# A nanobody against a MaoC family dehydratase, one substitution at a time

The starting design is a nanobody (VHH) modelled against a MaoC family dehydratase from Pseudomonadota. All structures and binding effects described here come from computation, not from measurement.

Target sequence: MELSNFKELAGHVGHAFSPSGWEEITQERIDRFAAVTGDNNWYHLDAERAARELPGGRTLAHGLLTLALVPGLSSQIFRVTAHGRALNYGYEKLRFPEPVESGDRLRLHMEVTHAEPDRGGLMIRRNFKMEIEGKRRPGLVADALTLAY

Starting nanobody: EVQLVESGGGLVQPGGSLRLSCAASGFTFKNHAMYWVRQAPGKGLEWVATILDIENKTFYVDSVKGRFTISRDNAKKSLYLQMNSLRAEDTAVYYCARKSTDNWQKNFNRGGFDYRGQGTLVTVSS

Structure prediction before any mutation:
């Protein structure tokens, strides 16, 4: 779906958007995220120990990596042609129900749930779910708050 | 119903060999990492080996590296452990297992092995 600006999402409250494409979470991506953030816990990085100690036997993606992928995958769901100002105001009800393991494929689902004037702009609420291929529970659920001008 | 049935144990002299088998049913075998664990008399469970569901990568406890080989046959839903150069300290009941994923928080860092069979006894003795 193509929109001229971010505020046009307000016309799509309750619309079930088509999901993103599939994105593979490689060990290389996990390693890079660990290096960037400094979160070098063994369960993200140590394949031998993961095979011994973790359910499923694979290393885990950081939950925050899964969240960080949302803006990029969202660009596959809808595109804004004219730049305005849109602020990442925050998230509510952020949960990571199912661990994302190295080698998993993710797909983002989005619904616009609310939009109203706030702070001189438009506060837009979106519900996000990150589907993991072959698993029943999502790898992320969150309500995102975006303040658009 | 999940079933894991071990076989192939026995009495063997030090330096001998055995091949353990595990017949699996009641779950999608090819989608699970599979494990051998063992319990020596009077001891707790010890992890022995893992074979992943992806690329059949294998991992071993240090005490068995170079002597034991884990393998799987997804078509036959079967797991194997080839044990060579057996030592007295390898004496144990051997179980084939998967990990429980039903409660991830409970099982994180705890090694919650899901084993259902009676195991197969390996005795290494002169």
């Amino acid at each position: 779906m193509e929109l001229s600006n971010f505020k046009e999402l307000a016309g799509h409250v309750g619309h079930a958007f088509s999901p993103s494409g599939w994105e593979e979470i490689t060990q290389e991506r996990i390693d890079r995220f660990a290096a960037v953030t400094g979160d070098n816990n063994w369960y993200h990085l140590d394949a031998e120990r993961a095979a011994r100690e973790l359910p499923g036997g694979r290393t885990l993606a950081h939950g925050l990596l899964t969240l960080a992928l949302v803006p990029g995958l969202s660009s596959q769901i809808f595109r804004v042609t004219a730049h305005g100002r849109a602020l990442n105001y925050g998230y509510e009800k952020l949960r990571f129900p199912e661990p994302v393991e190295s080698g998993d494929r993710l797909r983002l689902h989005m619904e616009v749930t609310h939009a109203e004037p706030d702070r001189g702009g438009l506060m837009i609420r979106r519900n996000f779910k990150m589907e993991i291929e072959g698993k029943r529970r999502p790898g992320l659920v969150a309500d995102a708050l975006t303040l658009a001008y | 119903e999940v079933q894991l049935v071990e076989s192939g144990g026995g009495l063997v002299q030090p330096g001998g060999s055995l091949r353990l088998s595990c017949a699996a049913s009641g779950f999608t075998f090819k989608n699970h990492a599979m494990y051998w664990v063992r319990q020596a008399p009077g001891k707790g469970l010890e992890w022995v080996a893992t074979i992943l569901d992806i690329e059949n990568k294998t991992f071993y406890v240090d005490s068995v590296k170079g002597r034991f080989t884990i393998s799987r046959d997804n078509a036959k839903k079967s797991l194997y452990l080839q044990m060579n150069s057996l030592r007295a300290e390898d004496t144990a009941v051997y179980y084939c297992a998967r990990k429980s994923t039903d409660n991830w928080q409970k099982n994180f860092n705890r090694g919650g092995f899901d084993y259902r069979g009676q195991g197969t006894l390996v005795t290494v003795s002169s």

Residues are numbered sequentially along each chain, not by an antibody scheme, and substitutions always refer to the binder.

The nanobody sits across a helical stretch of the target and the loop that follows it. On the helix, CDR2 residues T50 and F59 meet target A51, framework W47 leans on target R52, and framework K65 forms a salt bridge with target E48. On the loop, CDR2 residues L52 and I54 touch target G57 and R58. From CDR3, K99 reaches the end of the helix, W104 lies against target P55, L60 and P99, and F108 meets target Y43 and L54.

Each mutant is compared with the current lead, which at first is the starting design.

## CDR3 around target L54 and P55

F108->L is computed to be unfavorable. The phenylalanine rests against target Y43 and L54, whereas the leucine mutant cannot be placed reliably on the target. Leucine is also hydrophobic, so the ring's size or flatness may matter.

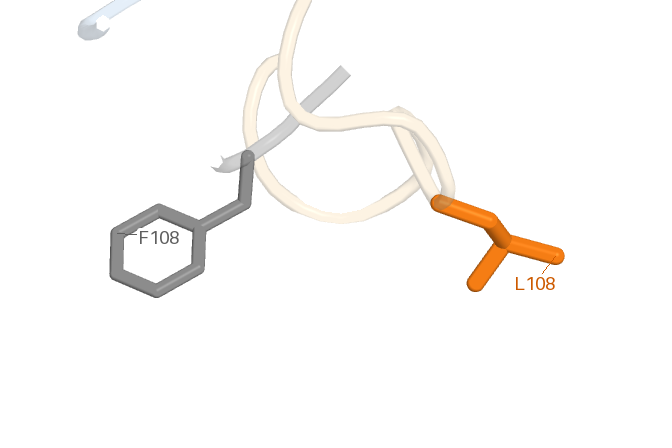
F108->L is overlaid on the mutant's pose, old side chain gray and new orange, with no target residue (blue in close-ups) near enough to draw. These views use one predicted model apiece and draw its polar contacts as dashes; only those that persist from model to model count as bonds in the text.

For T101->V, the computed effect is unfavorable. Threonine only grazes target P55, and with valine the binding mode becomes uncertain. The two are similar in size, which hints at a role for the hydroxyl, but the contacts do not explain the loss.

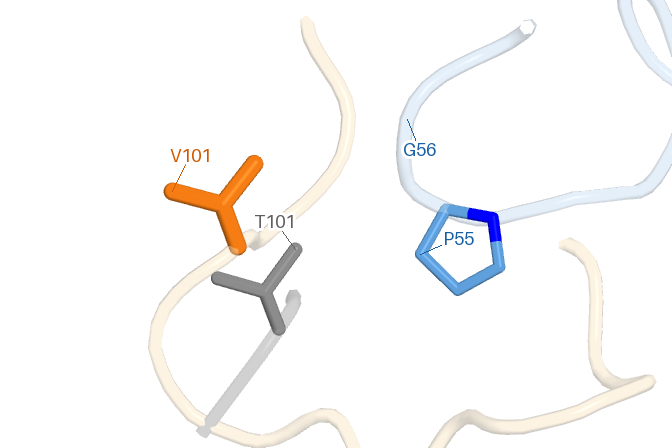
T101->V is shown with target P55 and G56.

W104->V is predicted to be unfavorable. The broad indole spans target P55, L60 and P99, a reach that valine probably cannot match, and the mutant gives no dependable model of the complex. The starting design remains the current lead.

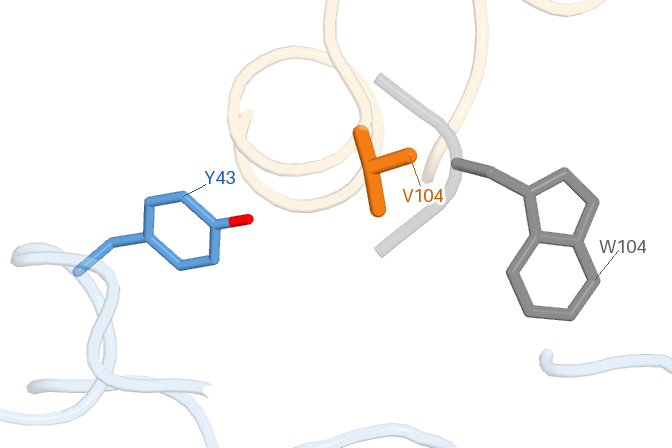
W104->V is overlaid on the mutant's pose, beside target Y43.

## CDR2 and CDR3 where the target helix turns into a loop

L52->Q is computed to be favorable. Leucine simply lies against target G57, while glutamine hydrogen-bonds to that residue's backbone and touches target R58. Glycine leaves its backbone accessible, which plausibly suits an amide partner.

Elsewhere, binder Y35 gains a hydrogen bond to the backbone of target L54 and binder D53 gains a salt bridge with target R58, although binder E55 now sits near the like charge of target E24. This mutant becomes the current lead.

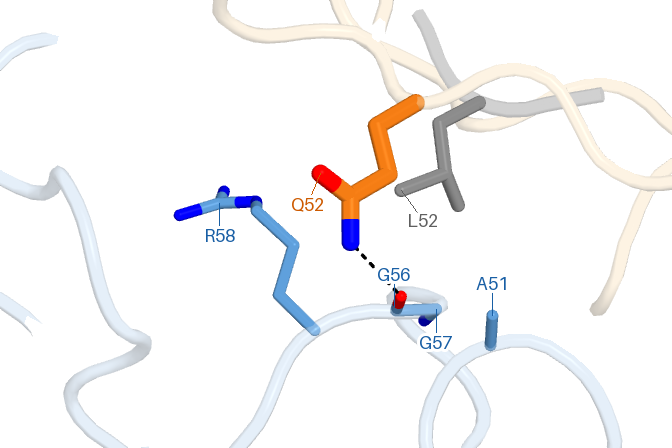
L52->Q is shown with target A51, G56, G57 and R58.

K99->I comes out strongly unfavorable in the computation. Lysine hydrogen-bonds to the backbone of target R52 and E53 and lies along target P55. Carbonyls at the end of a helix are natural partners for an ammonium group. Isoleucine offers no such donor, and the mutant has no well-defined placement.

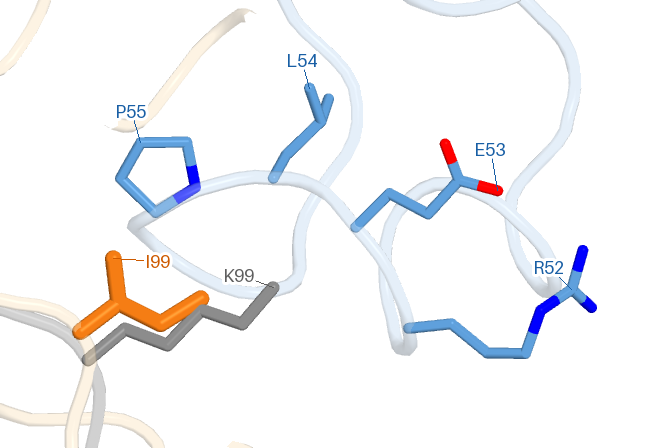
K99->I is shown with target R52, E53, L54 and P55.

The prediction for T50->W is strongly unfavorable. Threonine fits against target A51 and hydrogen-bonds to its backbone. Tryptophan is probably too bulky for so close an approach, though the mutant's model is too uncertain to confirm a clash.

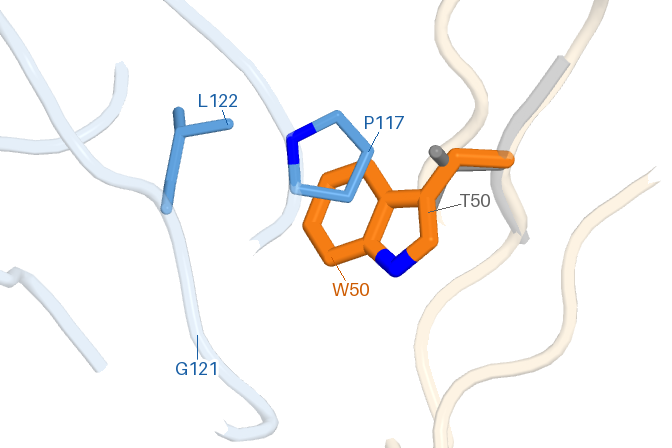
T50->W is overlaid on the mutant's pose, with target P117, G121 and L122.

W104->F is computed to be unfavorable. Phenylalanine keeps the same partners, target P55, L60 and P99, so no lost contact accounts for the result. Aromatic faces stack well on proline, and the smaller ring may just cover this patch less fully.

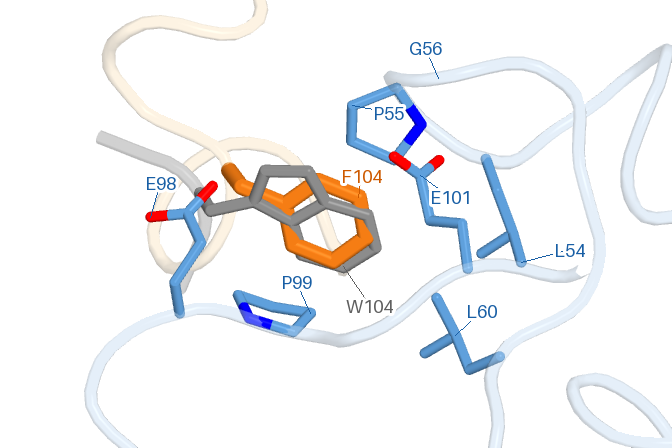
W104->F is shown among target residues including P55, L60, P99 and E101.

With K99->W, the predicted effect is strongly unfavorable. No trustworthy arrangement replaces lysine's hydrogen bonds to the backbone of target R52 and E53. Both an aliphatic and an aromatic replacement fare badly, suggesting a need for a slender chain with a positive tip.

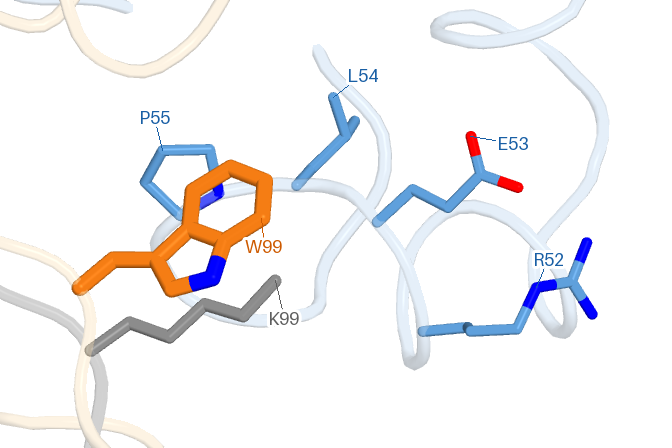
K99->W is shown with target R52, E53, L54 and P55.

I54->V is computed to be roughly neutral. Valine touches target R58 and G103 just as isoleucine does, and binder T101 settles against target P55. The extra carbon of isoleucine appears to matter little, but without a clear gain the current lead keeps I54.

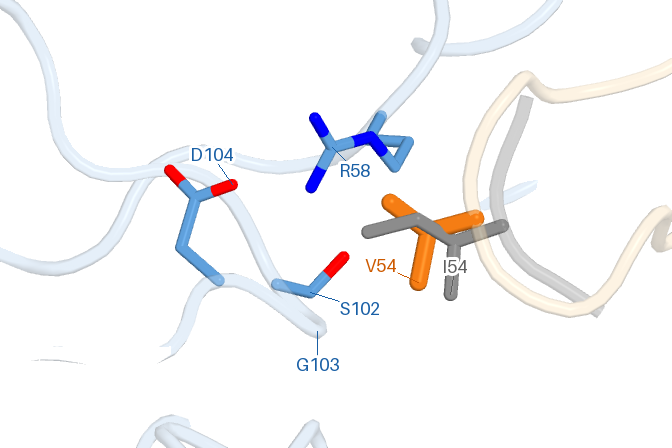
I54->V is shown with target R58, S102, G103 and D104.

F108->L, now made alongside binder Q52, is predicted to be strongly unfavorable. In the current lead the ring contacts target L60 as well as Y43 and L54, and leucine again leaves the docking unresolved. The ring's wider involvement here may explain the steeper penalty.

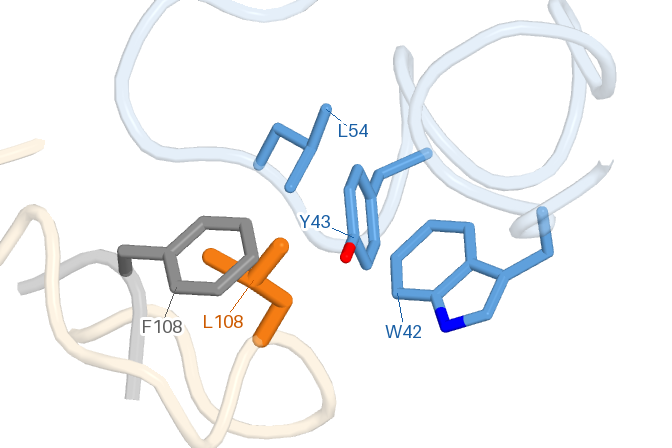
F108->L is overlaid on the mutant's pose, with target W42, Y43 and L54.

The computation rates D53->E unfavorable. Either acid forms the salt bridge with target R58, but with glutamate, binder Y35 loses its hydrogen bond to the backbone of target L54. Accommodating the longer chain may shift the neighboring contacts, so preserving a charge pair does not guarantee preserving the fit.

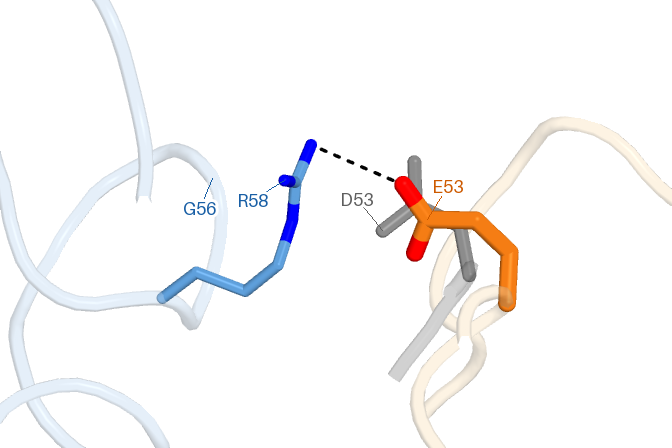
D53->E is shown with target G56 and R58.

W104->M is computed to be strongly unfavorable. The indole's contacts with target P55, L60 and P99 give way to an ill-defined complex. Methionine is sizable and hydrophobic, but its flexible chain is probably a poor stand-in for a rigid, flat surface.

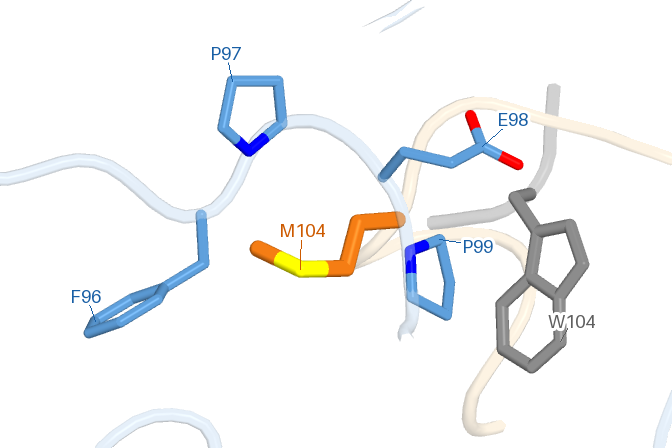
W104->M is overlaid on the mutant's pose, with target F96, P97, E98 and P99.

Q52->Y has a strongly unfavorable predicted effect. Glutamine bonds to the backbone of target G57 and rests on target R58, while the tyrosine mutant finds no convincing fit. Tyrosine can donate a hydrogen bond too, but its ring is likely too large for a space that accommodates leucine or glutamine.

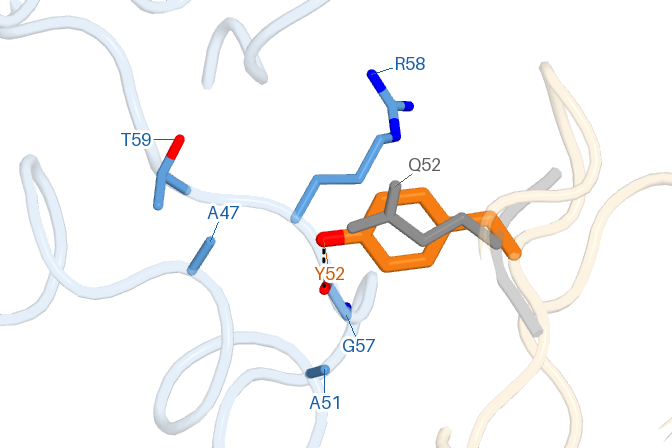
Q52->Y is shown with target A47, A51, G57, R58 and T59.

## CDR3 and the target's prolines

W104->G is strongly unfavorable by computation. Glycine removes the entire side chain that links target P55, L60 and P99, and the nanobody's position becomes uncertain. It may loosen CDR3 as well. Valine, phenylalanine, methionine and glycine all fall short, consistent with a preference for the full indole.

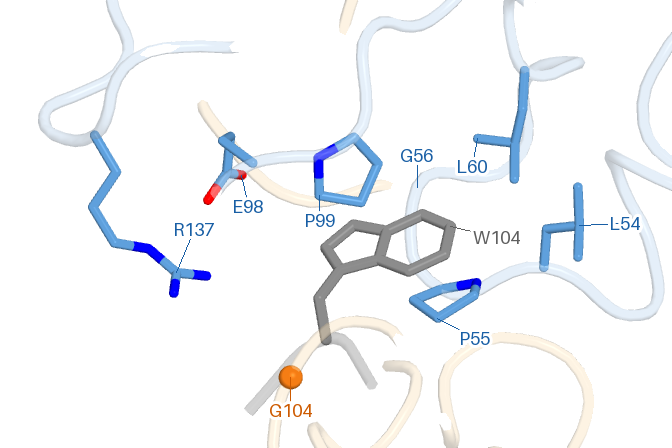
W104->G is shown among target residues including P55, L60 and P99.

For Q105->Y, the computed effect is favorable. Glutamine has no lasting contact with the target, whereas tyrosine hydrogen-bonds to the backbone of target F96 and lies against target P97 and P99. Binder W104 also gains a hydrogen bond to target E101. Tyrosine seems to suit this loop by offering a ring to the prolines and a hydroxyl to the backbone. Y105 joins Q52 in the current lead.

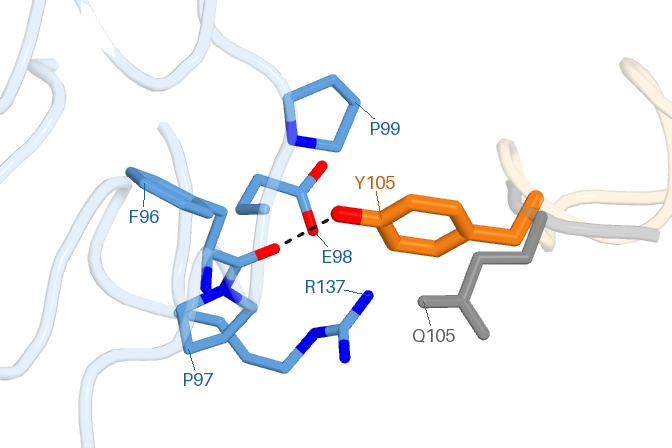
Q105->Y is shown with target F96, P97, E98, P99 and R137.

S100->D is predicted to be favorable. Serine makes no persistent target contact and aspartate only brushes target P55, so the contacts leave the gain unexplained. An effect on the shape or charge of CDR3 is possible. D100 is carried forward in the current lead.

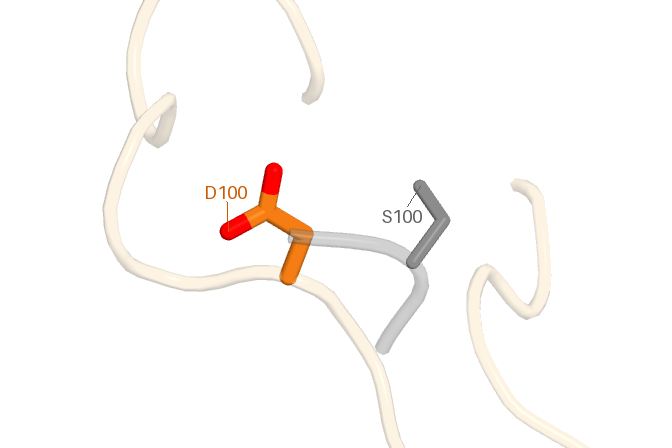
S100->D is overlaid on the mutant's pose, with no target residue near enough to draw.

## Aromatic residues on the target's helical surface

F59->R is computed to be strongly unfavorable. Phenylalanine covers target A47, E48 and A51, while arginine keeps E48 and A51 but loses A47. A positive charge beside target E48 might look attractive, yet the arginine forms no salt bridge. This alanine-bearing face probably prefers a flat, nonpolar cover.

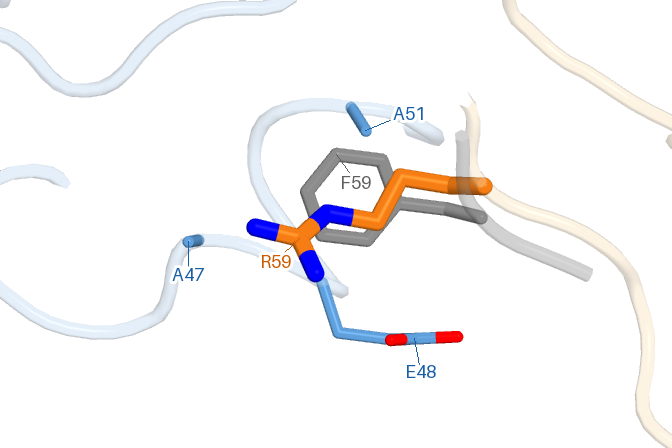
F59->R is shown with target A47, E48 and A51.

The prediction for F108->H is unfavorable. Phenylalanine sits against target Y43 and L54, but histidine holds no stable contact, and binder W104 loses its hydrogen bond to target E101. Binder Y35 bonds to the backbone of target L54, and binder T101 and W104 pick up target P55 and G56 respectively, apparently without making up the difference. Taken with leucine, histidine suggests that this position needs a side chain both aromatic and hydrophobic. The current lead keeps F108.

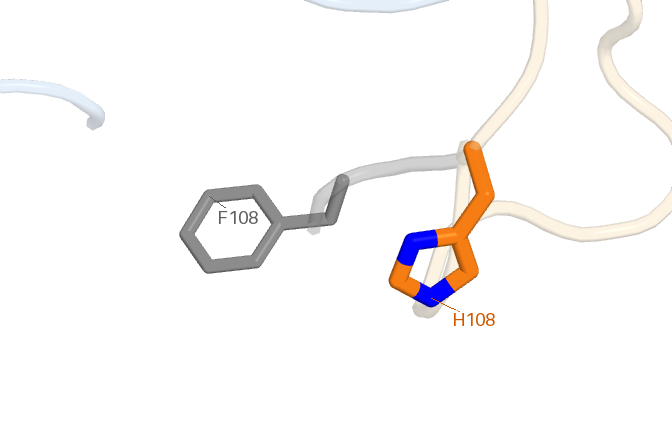
F108->H is overlaid on the mutant's pose, with no target residue near enough to draw.

## The interface as a whole

The best design of the series combines L52->Q, S100->D and Q105->Y. Its binding is computed to be far more favorable than that of the starting design, and its interface is predicted with confidence.

Final nanobody: EVQLVESGGGLVQPGGSLRLSCAASGFTFKNHAMYWVRQAPGKGLEWVATIQDIENKTFYVDSVKGRFTISRDNAKKSLYLQMNSLRAEDTAVYYCARKDTDNWYKNFNRGGFDYRGQGTLVTVSS

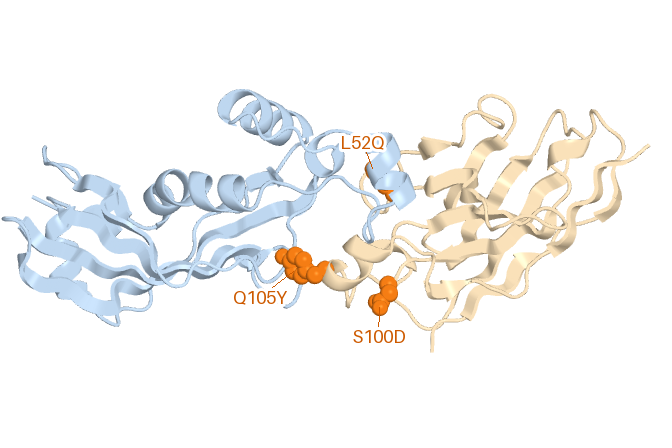
The whole complex is shown with the target pale blue, the binder pale orange, and the side chains from L52->Q, S100->D and Q105->Y as orange spheres.

The predictions favor a binder that offers hydrogen bonds to this target's exposed backbone. That means a small polar T50 for target A51, a long positive K99 for target R52 and E53, the amide of Q52 for target G57, and Y105 for target F96.

They also favor aromatic rings over the nonpolar patches: binder F59 on the helix, F108 against target Y43 and L54, and W104 and Y105 across the prolines. Salt bridges from binder D53 to target R58 and from binder K65 to target E48 accompany these contacts. Binder position 54 accepts isoleucine or valine, and position 100 prefers aspartate to serine for reasons that remain unclear.

In the binder, the predictions argue against shrinking W104, trading F108 for leucine or histidine, putting arginine at 59, replacing K99 with a hydrophobic residue, or crowding positions 50 and 52 with large rings. Even conservative changes such as D53->E and T101->V are best avoided.